Biochemist: The target is a DUF1093 domain-containing protein from Enterococcaceae: MKKLVGAIALLLLLFGGYKGYEYYDQTYKSQVAYAKVPEAVPPLTDTLDGSGEKVRGLKSYDYDLNFVTKDGKTIQLGYTISSENPTPFEPNSYVKAEVSQKRVTSGPTAIDENQVPEDVLTKLK

The starting minibinder is: GQPPSYPEEELIRAFDAAFDAGARTIKEVMAELRKRGFPKVPRQEFEYLFDFVGFMRYLRFLRLLLHITMKIYLLD

Backbone model:
Amino acid sequence: MKKLVGAIALLLLLFGGYKGYEYYDQTYKSQVAYAKVPEAVPPLTDTLDGSGEKVRGLKSYDYDLNFVTKDGKTIQLGYTISSENPTPFEPNSYVKAEVSQKRVTSGPTAIDENQVPEDVLTKLK
Amino acid sequence: GQPPSYPEEELIRAFDAAFDAGARTIKEVMAELRKRGFPKVPRQEFEYLFDFVGFMRYLRFLRLLLHITMKIYLLD
């Protein structure tokens, strides 16, 4: 009885630990990446909450950005600018961010083209 | 960045309390957050914290499981 329960618990711990590490690596482990803001500014829309209902007084620009990491990996991620009076990113500008596989973890922040690594810049355009 | 809608630490505690109260779906958690004074959490921030607090709770469960496993194997 005790040995069987302990063995099951150990297997759950090993499996859970592996899946937890995998989730952390995909979701929170971040790296520096760059994107070019599209020429088209997305429409200004009402900010929605988690249930899809309007958040009164807030507006959003919903971006879909193609990030390129320093090692040349491309990661497509959404990023939303929300405030009472949001300012969109400048069209065709470059931004630097930290990203994981699933989300933008820091930034994006506008940078000059000359601050984008040359090999990354080629892939952005 | 975008500034958070509420103090992040207070939101984290509110999400955790919502899960402790038995909320599991997005609507249930939103309802619990409204009761606790956080009605206006934008979707992007909500989704981030929903997943983040869920992961924190997952890690707490793993720690509990580890503790139980050690009690079973090391004390007996």
């Amino acid at each position: 009885m005790k040995k069987l329960v302990g063995a099951i618990a150990l297997l759950l711990l090993l499996f859970g630990g592996y899946k937890g590490y995998e989730y952390y690596d995909q979701t929170y482990k971040s790296q520096v990446a760059y994107a070019k803001v599209p020429e088209a500014v997305p429409p200004l829309t009402d900010t929605l909450d988690g249930s899809g209902e309007k958040v009164r007084g807030l507006k959003s620009y919903d971006y879909d950005l193609n990030f390129v990491t320093k090692d040349g990996k491309t990661i497509q991620l959404g990023y939303t600018i929300s405030s009472e009076n949001p300012t969109p990113f400048e069209p065709n500008s470059y931004v630097k961010a930290e990203v994981s596989q699933k989300r933008v973890t820091s930034g994006p922040t506008a940078i000059d083209e000359n601050q984008v690594p040359e090999d990354v810049l080629t892939k952005l355009k | 960045g975008q500034p958070p809608s509420y103090p992040e630490e207070e939101l984290i505690r509110a999400f955790d309390a919502a899960f402790d109260a038995g909320a599991r779906t997005i609507k249930e958690v939103m309802a619990e957050l409204r009761k606790r004074g956080f009605p206006k959490v934008p979707r992007q921030e909500f989704e981030y914290l929903f997943d983040f607090v869920g992961f924190m709770r997952y890690l707490r469960f793993l720690r509990l499981l580890l503790h139980i496993t050690m009690k079973i194997y090391l004390l007996d």

All structures and binding changes here are computed predictions, not observations.

The first step is R43K. Binder R43, in helix 3, touches target L48 and D49 and shares a backbone hydrogen bond with L48. Is the variant worth synthesizing for tighter binding?

Structural biologist: Probably not; predicted binding looks unchanged, so R43 stays. Lysine keeps the backbone bond and rests against target D49 and G50. One long, positive side chain apparently substitutes for another.

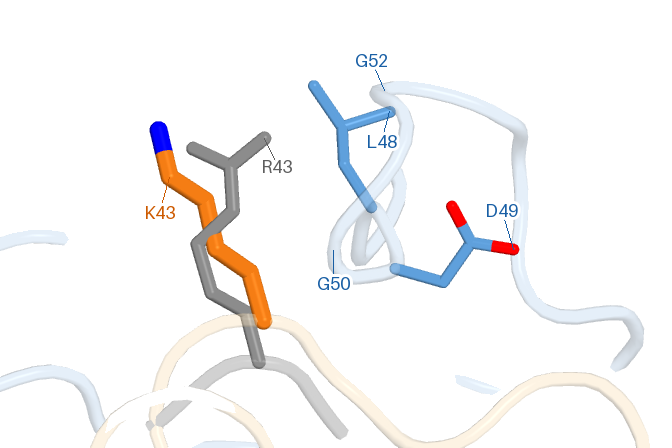
R43K, with the old side chain gray, the new one orange, and target L48, D49, G50 and G52 blue. The close-ups each come from a single predicted structure, whose polar contacts are dashed; some don't hold up in repeat predictions, and the text doesn't count them.

Biochemist: Binder loop residue Q2 touches target S82 and hydrogen-bonds to its backbone. Would Q2N raise or lower binding?

Structural biologist: Raise it, the model predicts, and this becomes the running best. N2 hydrogen-bonds to target Y79, T80 and S82 and lies against I81 and S82, while binder Q44 gains contact with target Y79. The shorter amide probably fits this strand's backbone better.

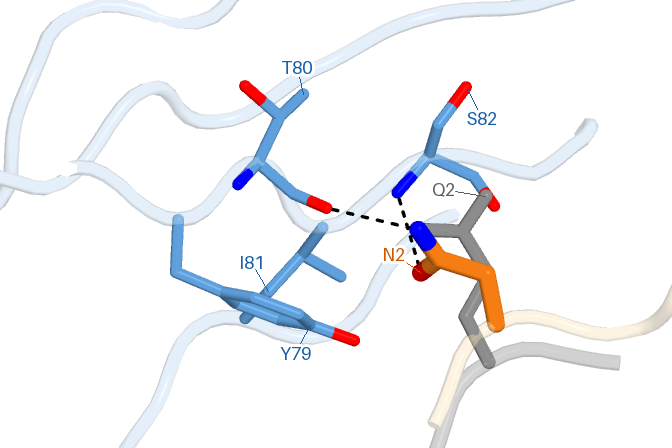
Q2N beside target Y79, T80, I81 and S82.

Biochemist: Binder Y48, in helix 3, leans on target Y28 and R103. True or false: Y48W would boost affinity.

Structural biologist: False; predicted affinity stays level, and Y48 remains. Tryptophan keeps only the target R103 contact, and binder D76 loses its salt bridge to target K2. A larger ring seems to add nothing.

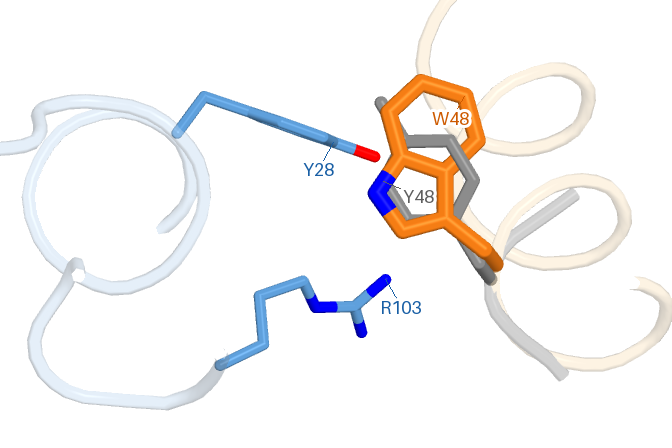
Y48W beside target Y28 and R103.

Biochemist: Further along that helix, binder L62 meets target G16. After L62Q, does the binder attach better?

Structural biologist: No, about as before in the model, so L62 stays. Glutamine still covers target G16, suggesting that this contact tolerates a polar side chain. Binder D76 again loses its bridge.

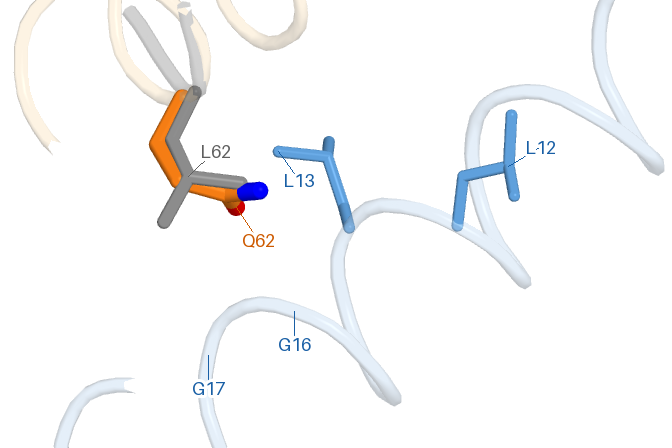
L62Q beside target L12, L13, G16 and G17.

Biochemist: Binder Y73, late in helix 3, sits against target G6. Does Y73K strengthen binding?

Structural biologist: No, computed binding stays about the same, and Y73 is kept. Lysine finds no lasting contact and binder D76's bridge drops out, so this end probably contributes little.

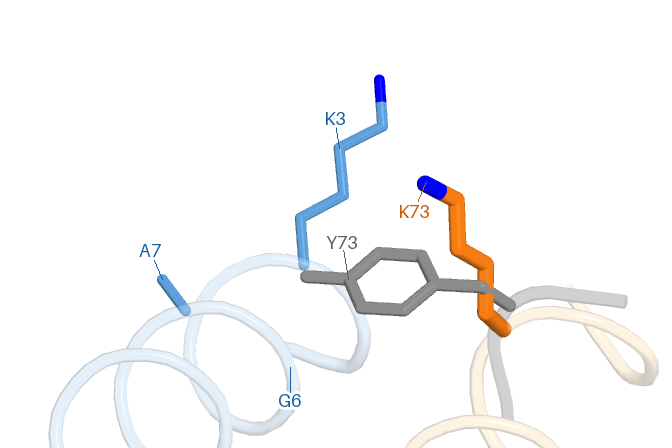
Y73K beside target K3, G6 and A7.

Biochemist: Binder E47, in helix 3, has no stable partner on the target. Could E47D weaken the interaction?

Structural biologist: Unlikely; it is predicted to strengthen it, and is carried forward. D47 only grazes target R103, but binder R34 gains salt bridges to target D49 and E53 and a hydrogen bond to S51. The benefit may therefore be indirect.

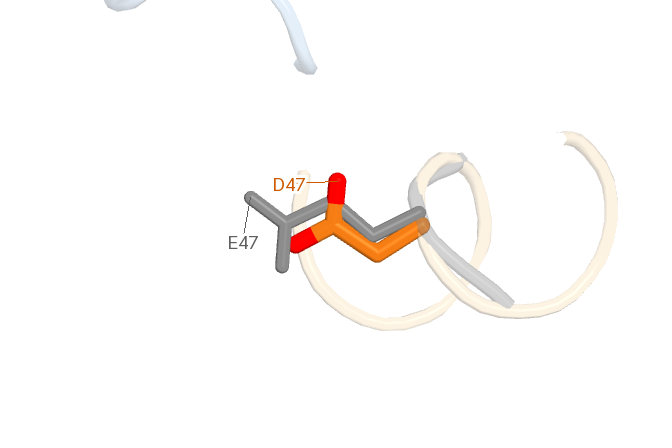
E47D, with no target residue close enough to draw.

Biochemist: D47L replaces that aspartate, and its glancing contact with target R103, with leucine. Is it worth synthesizing for tighter binding?

Structural biologist: Probably not; modelled binding looks unchanged, so D47 stays. Leucine also grazes target R103. Binder R43 gains a hydrogen bond to target G50, while binder D51 loses one to target Y28. Negative charge seems unnecessary here.

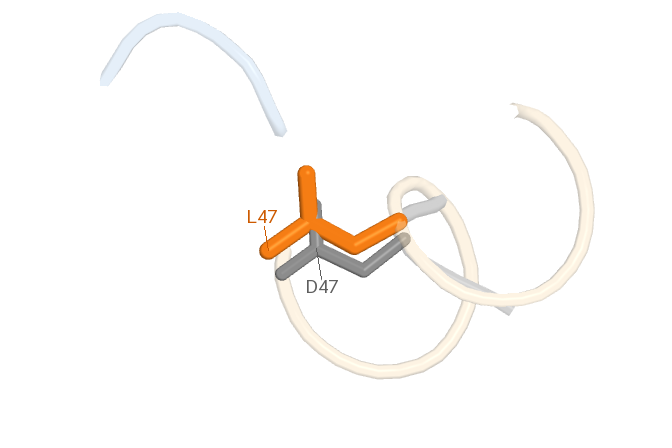
D47L, with no target residue in drawing range.

Biochemist: At the same lightly touching position, would D47P raise or lower binding relative to the running best?

Structural biologist: Lower it sharply, by prediction, so D47 remains. Proline makes no steady contact. Despite some new polar contacts elsewhere, binder Q44 loses its hold on target Y79 and the T80 backbone, and binder D51 its salt bridge to target R103. Proline lacks a backbone NH and may distort the helix.

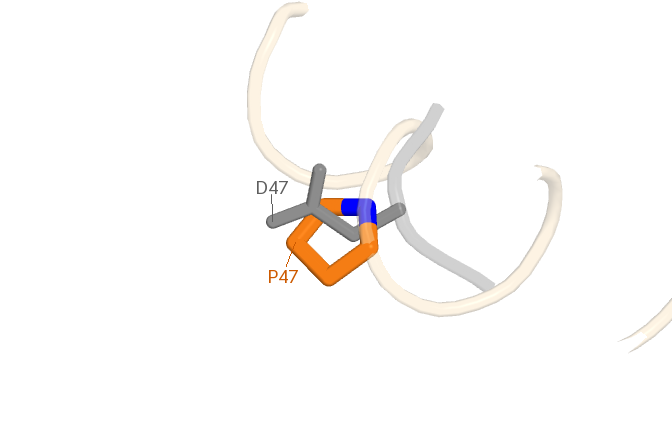
D47P, with the old binder laid onto the new pose and no target residue near enough to show.

Biochemist: Binder R43 now touches target G50 and still bonds to the target L48 backbone. True or false: R43V would boost affinity.

Structural biologist: False; predicted affinity falls steeply, and R43 stays. The model cannot place this binder reliably, so there are no contacts to interpret. Valine's branching next to the backbone may suit this helical position poorly.

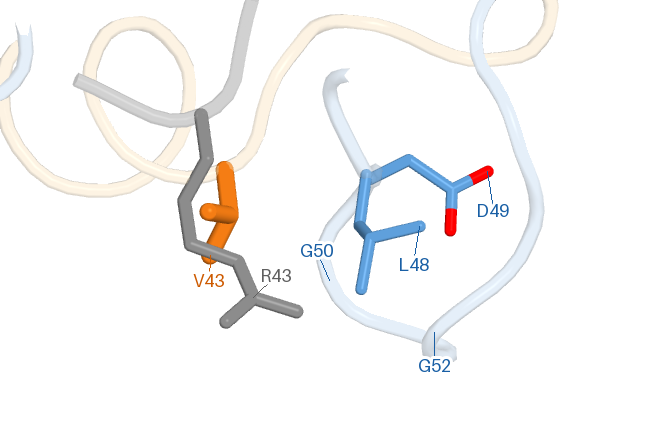
R43V with target L48, D49, G50 and G52.

Biochemist: Binder Y48 currently rests on target R103. After Y48R, does the binder attach better?

Structural biologist: Yes, it is predicted to, and R48 joins the running best. It still lies against target R103. Binder T69 gains contact with target L10, while binder I26 loosens from target G50 and binder D51 loses its bond to target Y28. Arginines can stack despite their like charges, but these contacts don't clearly explain the gain.

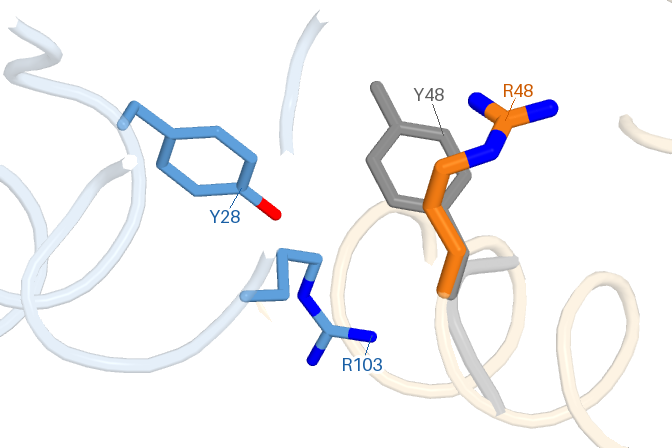
Y48R beside target Y28 and R103.

Biochemist: Binder I72, late in helix 3, contacts target G6. Does I72E strengthen binding?

Structural biologist: No, expected binding stays about the same, so I72 is kept. Glutamate merely brushes target K2, and binder L65 loses contact with target L12. Again, this end seems tolerant.

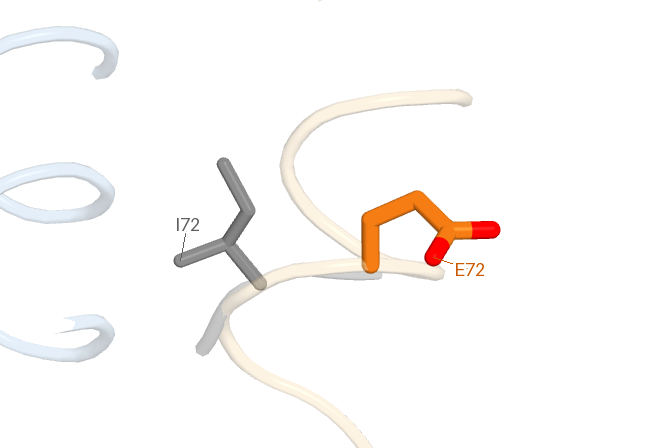
I72E, with the old binder laid onto the new pose and no target residue close enough to draw.

Biochemist: Binder R43 lies against target L48 and G50, with its backbone bond intact. Could R43L weaken the interaction?

Structural biologist: Yes, the prediction is weaker binding, so R43 stays. Leucine keeps the backbone bond and touches target D49, but binder R34 loses target D49 and S51, and binder F46 loses target G50. Since lysine is tolerated and valine is not, a long, positive side chain probably helps seat this acidic loop.

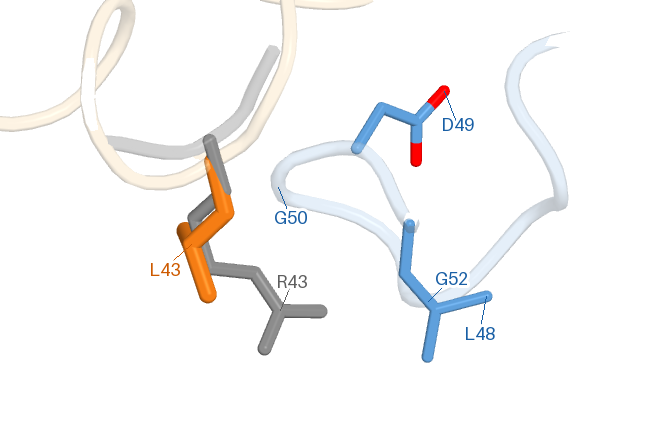
R43L beside target L48, D49, G50 and G52.

Biochemist: Binder I26, in helix 2, only skims target G50 and S51. Is I26H worth synthesizing for tighter binding?

Structural biologist: Yes, likely worth it on the predictions, and it becomes the running best. Histidine itself just brushes target G50, but binder K27 and M30 gain contacts with target S51 and G50, respectively. Binder R43 loses target G50, and binder D76 its bridge. Helix 2 may settle better against the loop.

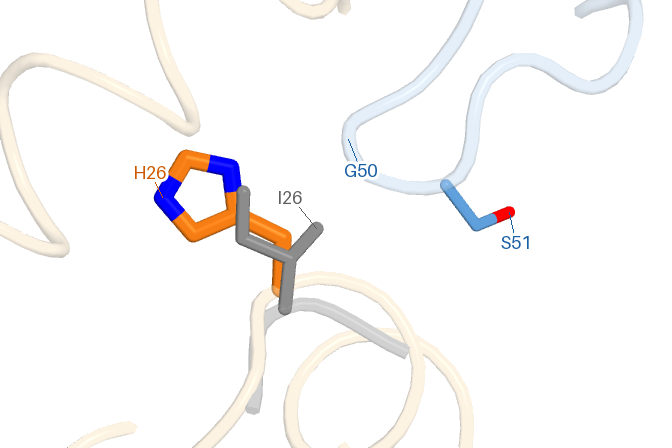
I26H beside target G50 and S51.

Biochemist: Binder loop residue P3 has faint contact with target S82. Would P3S raise or lower binding?

Structural biologist: Neither; predicted binding is about the same, and P3 stays. Serine has no steady partner, and binder N2 stops packing against target I81 and S82. Its hydrogen bonds survive, so they may matter more than the packing.

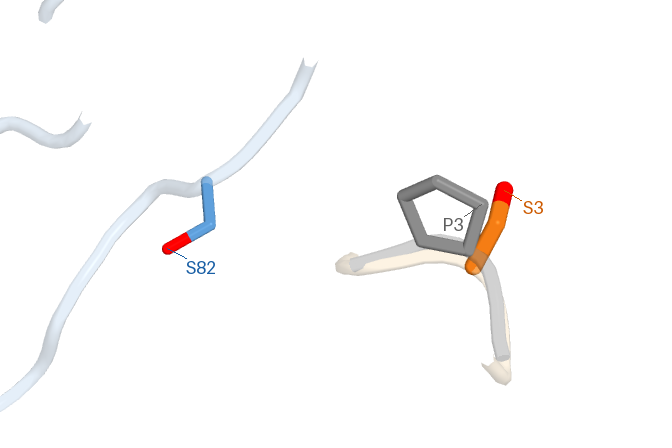
P3S beside target S82.

Biochemist: Binder V41, in a loop, lightly touches target L48, D49, G50 and V55. True or false: V41R would boost affinity.

Structural biologist: False; computed affinity drops a long way, so V41 stays. Arginine makes the same light contacts, and binder K40 gains a salt bridge to target E53, but binder N2 loses its bonds to target T80 and S82. The extra bulk may shift the binder away from that strand.

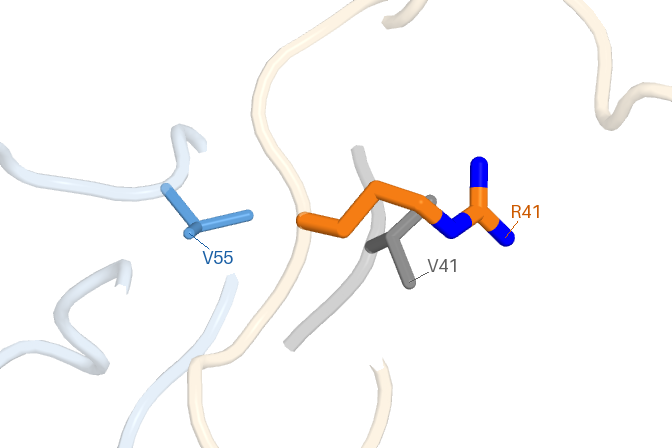
V41R beside target V55.

Biochemist: Binder H26 just brushes target G50. After H26K, does the binder attach better?

Structural biologist: No, about as before in the model, so H26 stays. Lysine brushes the same residue, suggesting that the ring is not essential.

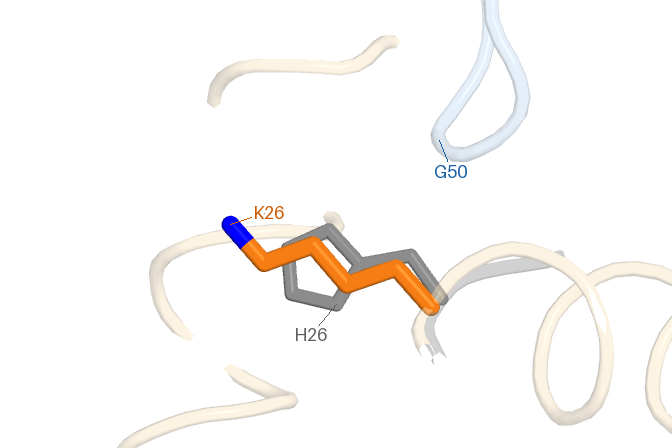
H26K beside target G50.

Biochemist: Which design ranks highest overall?

Structural biologist: The one carrying the mutations Q2N, I26H, E47D and Y48R, predicted to bind far better than the start, with a confidently modelled interface: GNPPSYPEEELIRAFDAAFDAGARTHKEVMAELRKRGFPKVPRQEFDRLFDFVGFMRYLRFLRLLLHITMKIYLLD

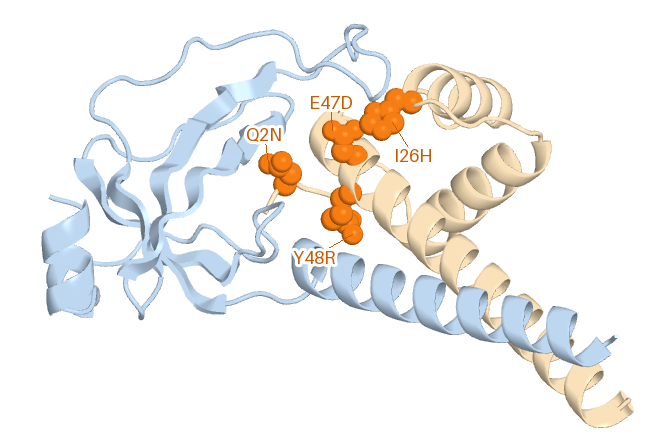
The final complex, with the target pale blue, the binder pale orange and side chains that differ from the start as orange spheres.

Biochemist: What does this target want from a binder?

Structural biologist: The predictions favor amides, binder N2 and Q44, hydrogen-bonding to the target strand from Y79 to S82. At the target's acidic loop, they favor binder R34 pairing with target D49 and E53, packing from binder M30 and F46, arginine or lysine at binder position 43, and histidine or lysine at 26.

Near target R103, they favor binder R48 and D51, with aspartate or leucine at 47. Binder F52, F55, Y58, L65 and L66 provide an aromatic and hydrophobic face for the target helix, though none is varied here. Binder positions 62, 72 and 73 tolerate the polar replacements tried.

The binder changes to avoid, by these predictions, are proline at 47, valine or leucine at 43, and arginine at 41.